Interviewer: A tryptophan stands out at this site on CcmA, the ATP-binding protein of a bacterial heme exporter. Here are the sequences.

Target: MLEVKGISKHYKNKQILNGISFAAGPGQCVGIAGGNGCGKTTLLSILAGVNRPDRGSICFDGMEAVGNRKVFERNAAYVPQENPLIPELTARDNYRLWFKGDKAELERDLEEGVGKFLGLTEFLGTPAGKLSGGQKKRLSIASALSNQASLLIMDEPGAALDLEAKEEILTYIRNYLKNGGTVILTSHETQELSICTKLFVMKKGLLMPVTEKLSAAELVLLF

Starting minibinder: DEERIAEIVLKYFERKGVKVSKEEKEELKKLSLKELVKIFKKYWRSDQGGKVLNKIIKKFLKKKQ

A model of the two together, with the target as the first chain:
């Protein structure tokens, strides 16, 4: 159970986040939409423990994570928009860099774990630089989930992907949610936002709940 | 093998614009793959600027001494 209370952040003279509060639990997907530069990536980086807020609290099952790096590392998997891959290494070698188990544990994961369900076995021998955008994204998600976190945070996971690749990512997200995972994602695409159980628009550093099903054009009007 | 992978990780750091002294570069080449991976992971848990990677590398090498 993620509880976010009063998260604020500024850079220089500009307040980027203005006291953001929300909660998310097992099986819930929080979608955050908003215009470019409105603070979505800043919020996600703070929720992942990559960036520090000026004020507020982030609790995982009642345990404060702000100022406690290990709480973030146990509970959150973060997939930034740019994939954390070394192009010259194979998909297997890239995954191994992130994977915390030994070689036998890695092989089991590729047979029955996150690596299996994200389809990494289809391209293990391929250098990451030769992977499709969808393959790179699946590899990045699997790498982030190597800590077995219950919260998956993704910054525009379908950006620059074709329709088929987007649907593959969404299928995995639905299964992750069905298995009790919690998801926070940013998007401006109704296809991705349609899987969310809670939808917010970020404006002026605040999250405004969206309770109606909106087209992409209608959603952009709220930015 | 680990040696080949370590060399590739070092070349990746160079591509990211790492600017360290010749002495620091030689110390960087002596690191194990496990140590290089720690630097790589810390870079991706940051704001990922080229100057950030230099800072992470310099801090890591100082702590080893």
């Amino acid at each position: 159970m993620l509880e976010v209370k009063g998260i604020s952040k500024h850079y220089k003279n500009k307040q980027i986040l203005n006291g953001i509060s929300f909660a998310a639990g097992p099986g819930q997907c929080v979608g955050i939409a908003g215009g470019n530069g409105c603070g979505k990536t800043t919020l996600l980086s703070i929720l992942a423990g990559v960036n520090r807020p000026d004020r507020g609290s982030i609790c995982f099952d009642g345990m404060e994570a702000v100022g406690n790096r290990k709480v973030f590392e146990r509970n959150a998997a973060y997939v930034p928009q740019e994939n954390p891959l070394i192009p010259e290494l194979t998909a297997r070698d890239n995954y191994r860099l992130w994977f915390k188990g030994d070689k036998a544990e890695l092989e089991r994961d590729l047979e029955e774990g996150v690596g299996k369900f994200l389809g990494l076995t289809e391209f293990l021998g391929t250098p990451a630089g030769k992977l499709s955008g969808g393959q790179k994204k699946r590899l990045s998600i699997a790498s982030a989930l190597s800590n077995q976190a219950s919260l998956l945070i993704m910054d525009e996971p379908g950006a620059a992907l074709d329709l088929e690749a987007k649907e593959e990512i969404l299928t995995y997200i639905r299964n992750y949610l069905k298995n009790g995972g919690t998801v926070i994602l940013t998007s401006h695409e109704t296809q991705e936002l349609s899987i969310c159980t809670k939808l917010f628009v970020m404006k002026k550093g605040l999250l405004m709940p969206v309770t109606e099903k909106l087209s992409a054009a209608e959603l952009v009007l709220l930015f | 093998d680990e040696e080949r992978i370590a060399e590739i990780v070092l070349k990746y750091f160079e591509r990211k614009g790492v600017k360290v002294s010749k002495e620091e570069k030689e110390e960087l080449k002596k690191l194990s793959l496990k140590e290089l991976v720690k630097i790589f992971k810390k870079y991706w848990r940051s704001d990922q600027g080229g100057k950030v990677l230099n800072k992470i590398i310099k801090k890591f090498l100082k702590k080893k001494q």

How does the binder meet that ring?

Designer: The target's Trp98 lies against Phe40, Lys41 and Trp44 of binder helix 3, while helix 1 covers target Ile86 and Leu89. All structures and outcomes here are computed predictions, with no laboratory measurement behind them.

Interviewer: The first trial combines I8L, R45H and S46N. Ile8 rests on target Leu89, Arg45 grazes Val50, Glu73 and Trp98, and loop residue Ser46 brushes Val50. What happens?

Designer: The design is predicted to bind more weakly. Leu8 adds target Glu88 and His45 settles on Val50, but Asn46 has no stable contact. No single substitution can be blamed.

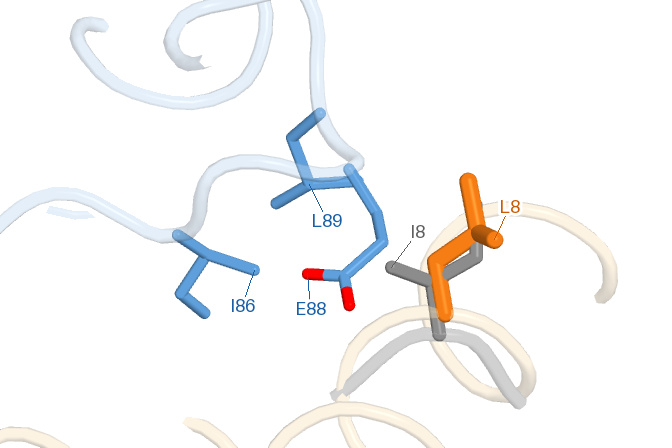
I8L beside target Ile86, Glu88 and Leu89, with the old side chain gray, the new one orange and target residues blue. Dashes in these pictures mark polar contacts in a single prediction; the text follows the consensus of the predictions, so the two can differ.

Interviewer: What about I5E, K41D and S46D? Ile5 sits against target Leu89 and Asp93, Lys41 lies on Trp98 and hydrogen-bonds to the Leu97 backbone, and Ser46 skims Val50.

Designer: They are computed to be strongly unfavorable, with no reliable placement of the binder. Added carboxylates probably suit this greasy, acid-edged surface poorly.

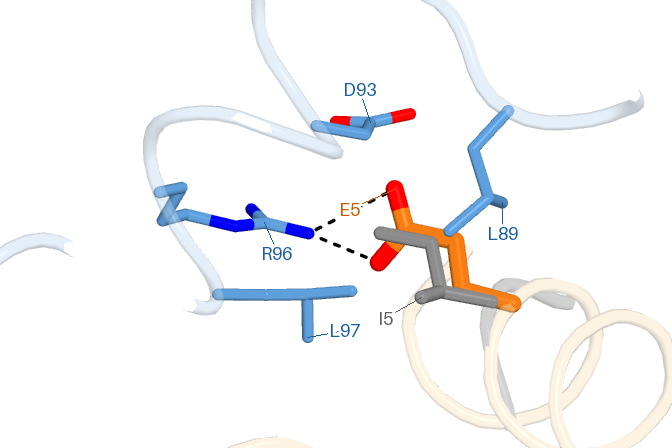
I5E with target Leu89, Asp93, Arg96 and Leu97.

Interviewer: And R4K, R45T and S46F? Arg4, in helix 1, forms a salt bridge with target Asp93; the other two make only glancing contacts.

Designer: Predicted binding is weaker. Lys4 keeps the charge but loses the bridge, perhaps through shorter reach, while Thr45 and Phe46 merely graze target Val50.

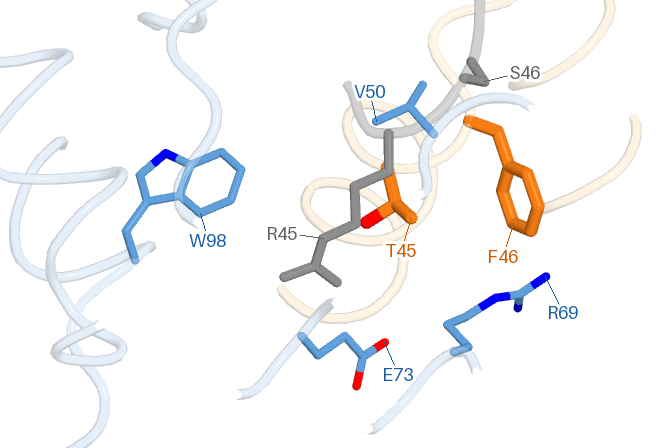
R45T and S46F with target Val50, Arg69, Glu73 and Trp98.

Interviewer: V9I enlarges a helix 1 residue that leans on target Ile86.

Designer: That is computed to be about neutral, so the starting design remains the incumbent, our best so far. Ile9 hardly reaches Ile86, so the extra carbon seems to add nothing.

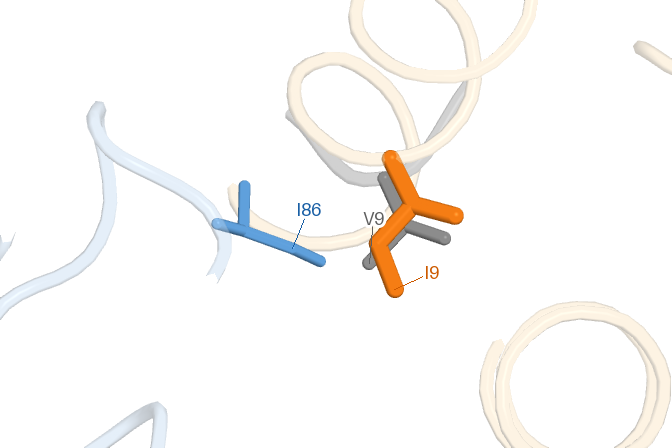
V9I with target Ile86.

Interviewer: Y12I replaces a helix 1 ring covering target Ile86 and Pro87.

Designer: This variant is predicted to bind far more weakly, and its position becomes uncertain. A short, branched side chain probably cannot cover that loop as a broad ring does.

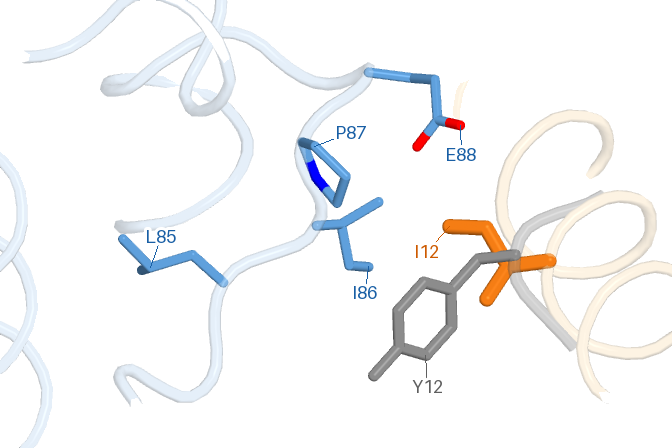
Y12I with target Leu85, Ile86, Pro87 and Glu88.

Interviewer: And K16L, further along that helix, where the lysine has no stable target contact?

Designer: Predicted binding is essentially unchanged. Leu16 finds no partner either.

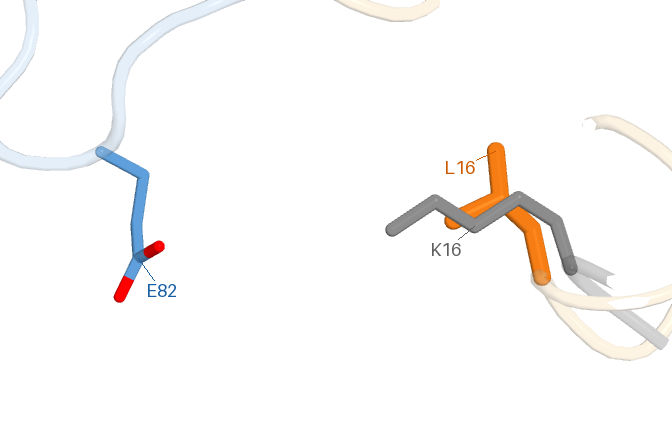
K16L with target Glu82.

Interviewer: I8A trims the side chain resting on target Leu89.

Designer: It is computed to be favorable and becomes the incumbent. Ala8 still meets Leu89, and binder Arg15 gains target Pro87, although Val37 loosens from Leu97. A smaller side chain may let helix 1 seat more comfortably.

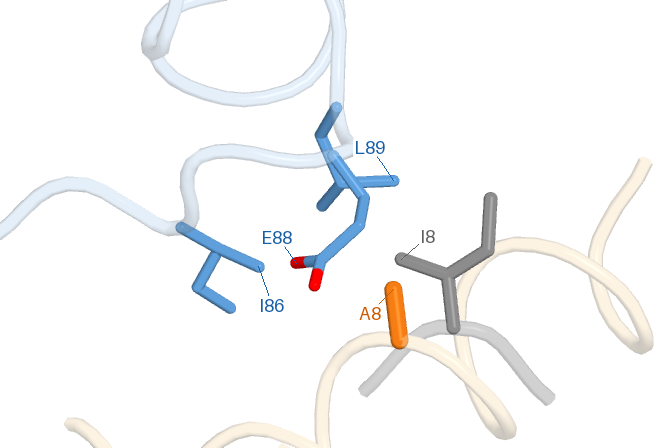
I8A with target Ile86, Glu88 and Leu89.

Interviewer: What does S46V do, where serine only brushes target Val50?

Designer: The design is predicted to bind more weakly than the incumbent. Val46 makes the same faint contact, so the interface offers no explanation. Serine may simply suit the binder's loop better.

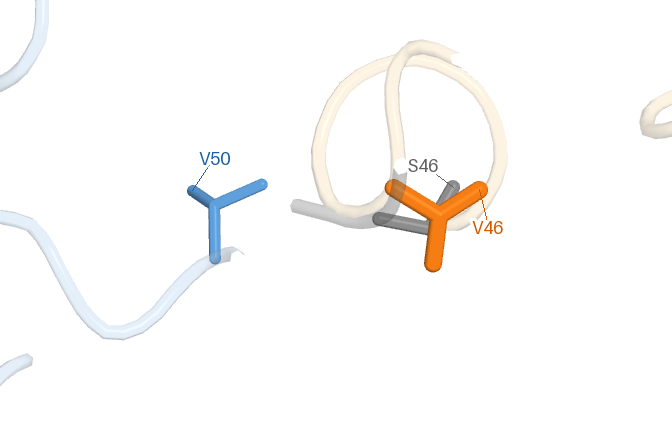
S46V with target Val50.

Interviewer: R4W, K41Y and S46Y put rings in place of the bridge to target Asp93, the lysine bonded to the Leu97 backbone, and the serine near Val50.

Designer: The set is computed to be very unfavorable, and the binder shifts. Tyr41 stays on target Trp98 and binder Val37 regains Leu97, but Trp4 only grazes Leu89 and Tyr46 only Val50. Losing the bridge and backbone bond may contribute.

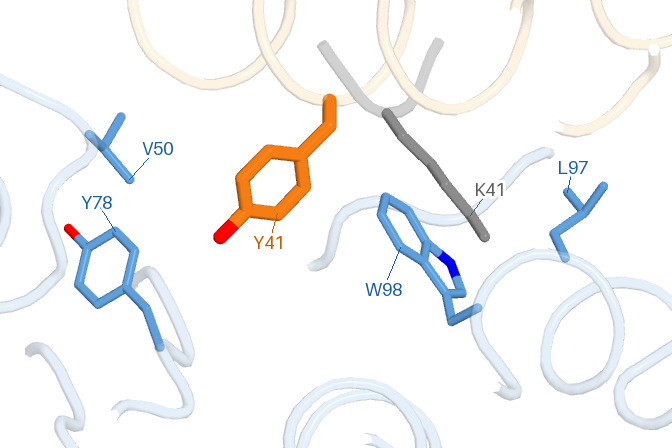
K41Y with target Val50, Tyr78, Leu97 and Trp98.

Interviewer: How about R15D, R45V and S46L? Arg15 pairs with target Glu88 and lies on Pro87, Arg45 skims Val50 and Glu73, and Ser46 skims Val50.

Designer: Weaker binding is predicted. Val45 rests on target Val50 and Leu46 brushes it, but Asp15 loses both partners. Reversing the charge opposite Glu88 is a plausible cause, though untested alone.

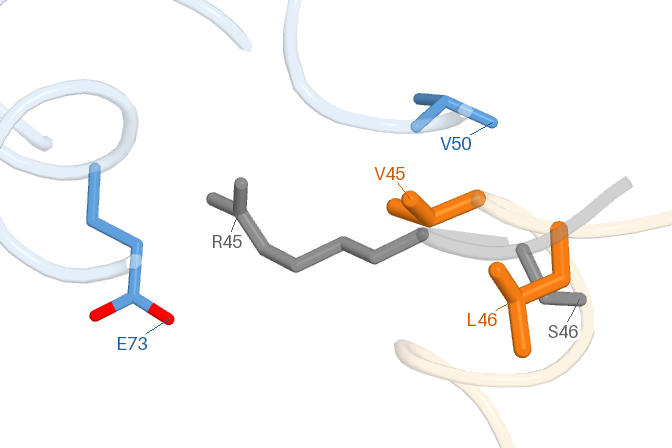
R45V and S46L with target Val50 and Glu73.

Interviewer: Now V37I, F40Y and Q48R. In helix 3, Val37 lightly touches target Leu97, and Phe40 sits against Ile86 and Trp98. Loop residue Gln48 has no lasting contact.

Designer: This design is predicted to bind more tightly and takes over as incumbent. Ile37 reaches Leu97 fully. Tyr40 keeps the ring's contacts, adds Leu97 and hydrogen-bonds to the target's Pro84 backbone, while Arg48 grazes Pro80 and Glu82. Fuller packing and a satisfied hydroxyl probably help, but the trial cannot divide the credit.

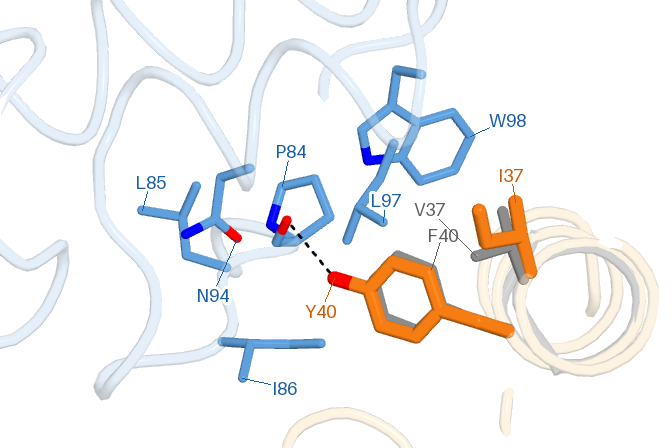
F40Y and V37I with target Pro84, Leu85, Ile86, Asn94, Leu97 and Trp98.

Interviewer: D47E lengthens a loop residue that skims target Val50.

Designer: The computed effect is neutral, and Asp47 stays. Glu47 hydrogen-bonds to target Tyr11 and Asn51, but such bonds may only replace bonds to water.

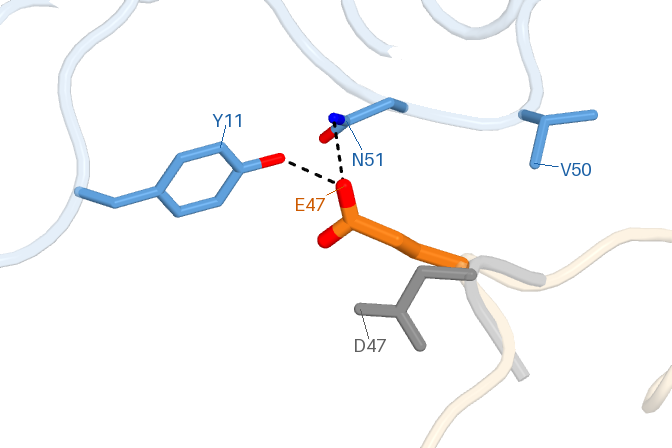
D47E with target Tyr11, Val50 and Asn51.

Interviewer: Then K41R, K42D and F60M? Lys41 still holds the target's Leu97 backbone and Trp98; its neighbor Lys42 and Phe60, in helix 4, have no steady partners there.

Designer: Together they are computed to be favorable, and all enter the incumbent. Arg41 keeps the lysine's contacts, Asp42 forms a salt bridge with target Arg69, and Met60 stays clear. The new charge pair may be the reason, though it isn't isolated. Meanwhile binder Arg15 leaves Pro87, and Asp1 nears the like-charged target Asp93.

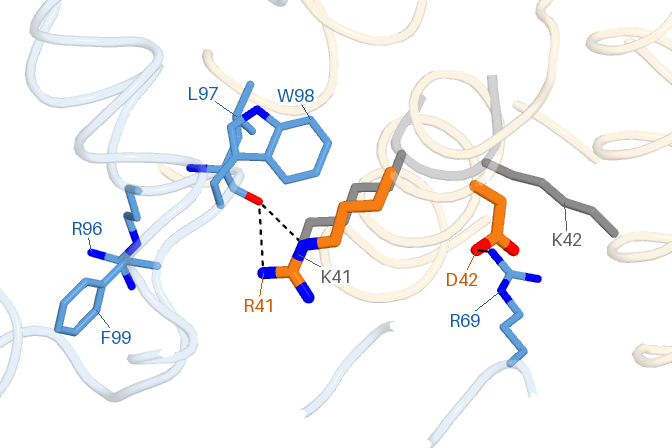
K41R and K42D with target Arg69, Arg96, Leu97, Trp98 and Phe99.

Interviewer: Consider R4Q, I5A and Y40H. Arg4 pairs with target Asp93, Ile5 covers Leu89 and Asp93, and Tyr40 contacts Ile86, Leu97, Trp98 and the Pro84 backbone.

Designer: Much weaker binding is predicted. Gln4 loses its partner, Ala5 scarcely reaches Leu89, and His40 retains only Ile86 and Trp98. Bridges from binder Asp42 to Arg69 and Arg48 to Glu82 also vanish. Shrinking side chains on both helices probably loosens the whole fit.

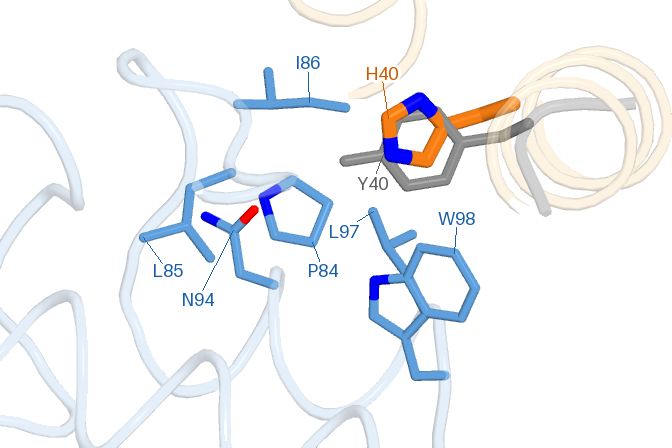
Y40H with target Pro84, Leu85, Ile86, Asn94, Leu97 and Trp98.

Interviewer: And Y12L, with the tyrosine now resting on target Ile86 alone?

Designer: It is computed to be unfavorable. Leu12 still meets Ile86, but binder Arg48 loses target Glu82, and Asp1 moves from Asp93. As with isoleucine, an aliphatic side chain seems a poor substitute for the ring.

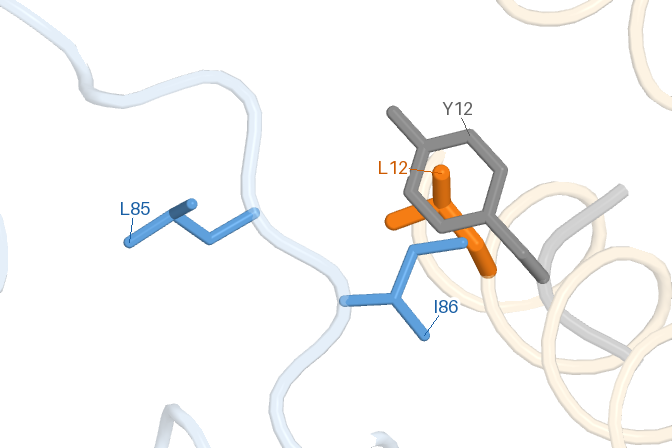
Y12L with target Leu85 and Ile86.

Interviewer: What of D47E with G49T and K55R? Asp47 grazes target Val50; Gly49 in the binder's loop and Lys55 in helix 4 make no stable contact.

Designer: Predicted binding stays about level, so the incumbent stands. Glu47 bonds to target Asn51, Thr49 and Arg55 find no partner, and binder Arg48 trades its Glu82 bridge for contact with Pro80. These peripheral exchanges may cancel.

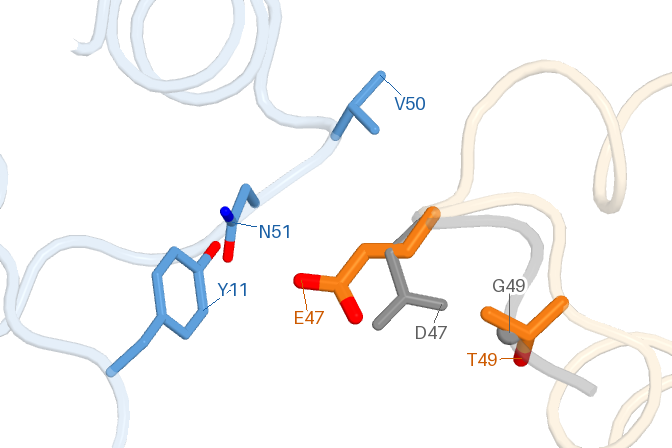
D47E and G49T with target Tyr11, Val50 and Asn51.

Interviewer: And I5T, R41T and R45K? Ile5 covers target Leu89 and Asp93, Arg41 holds Trp98 and the Leu97 backbone, and Arg45 now lies against Glu73.

Designer: They are computed to be roughly neutral and aren't kept. Thr5 grazes Leu89 and Leu97, Thr41 retains only Trp98, and Lys45 approaches the target's positive Lys100. The bridges from binder Arg4 and Asp42 disappear. Possibly in compensation, Arg15 regains Pro87, Tyr40 bonds to the target's Leu85 backbone, and Asp1 leaves Asp93.

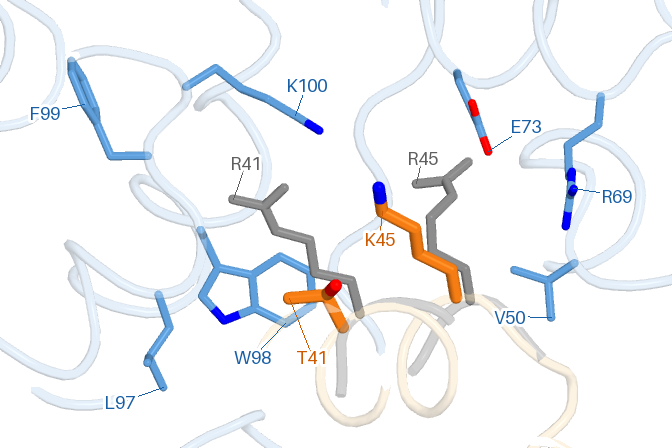
R45K and R41T with target Val50, Arg69, Glu73, Leu97, Trp98, Phe99 and Lys100.

Interviewer: Which design is best overall?

Designer: The one carrying I8A, V37I, F40Y, Q48R, K41R, K42D and F60M. It is predicted to bind far more tightly than the start, with a confidently modelled interface.

Its sequence is: DEERIAEAVLKYFERKGVKVSKEEKEELKKLSLKELIKIYRDYWRSDRGGKVLNKIIKKMLKKKQ

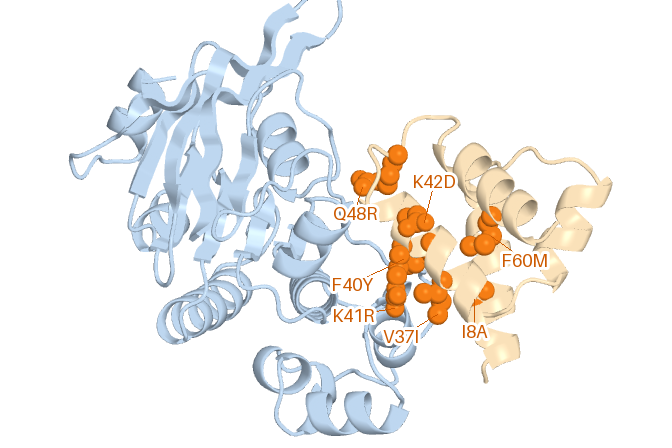
The final complex, with the target pale blue, the binder pale orange and side chains that differ from the start as orange spheres.

Interviewer: What does this target want from a binder?

Designer: The predictions favor hydrophobic cover over its Ile86, Leu89, Leu97 and Trp98. Binder helix 1 supplies Ile5, Val9, a small residue at 8 and a ring at 12. Helix 3 supplies Ile37, Tyr40 and Arg41, the latter two bonding to target backbone, and Trp44, which lies on Glu82, Pro84 and Trp98 but is never varied.

Around that core, the favored design matches charges: Arg4, Arg15 and Arg48 face target Asp93, Glu88 and Glu82, while Asp42 and Asp1 face Arg69 and Lys103. Individual bridges seem dispensable, since those at 4 and 42 can vanish with little net change.

The predictions argue against isoleucine or leucine at binder position 12, and against replacing Ser46, though only valine is tested alone there. On evidence from combined substitutions, they also discourage acids at 5, 15 and 41, and shrinking 4, 5 and 40 together.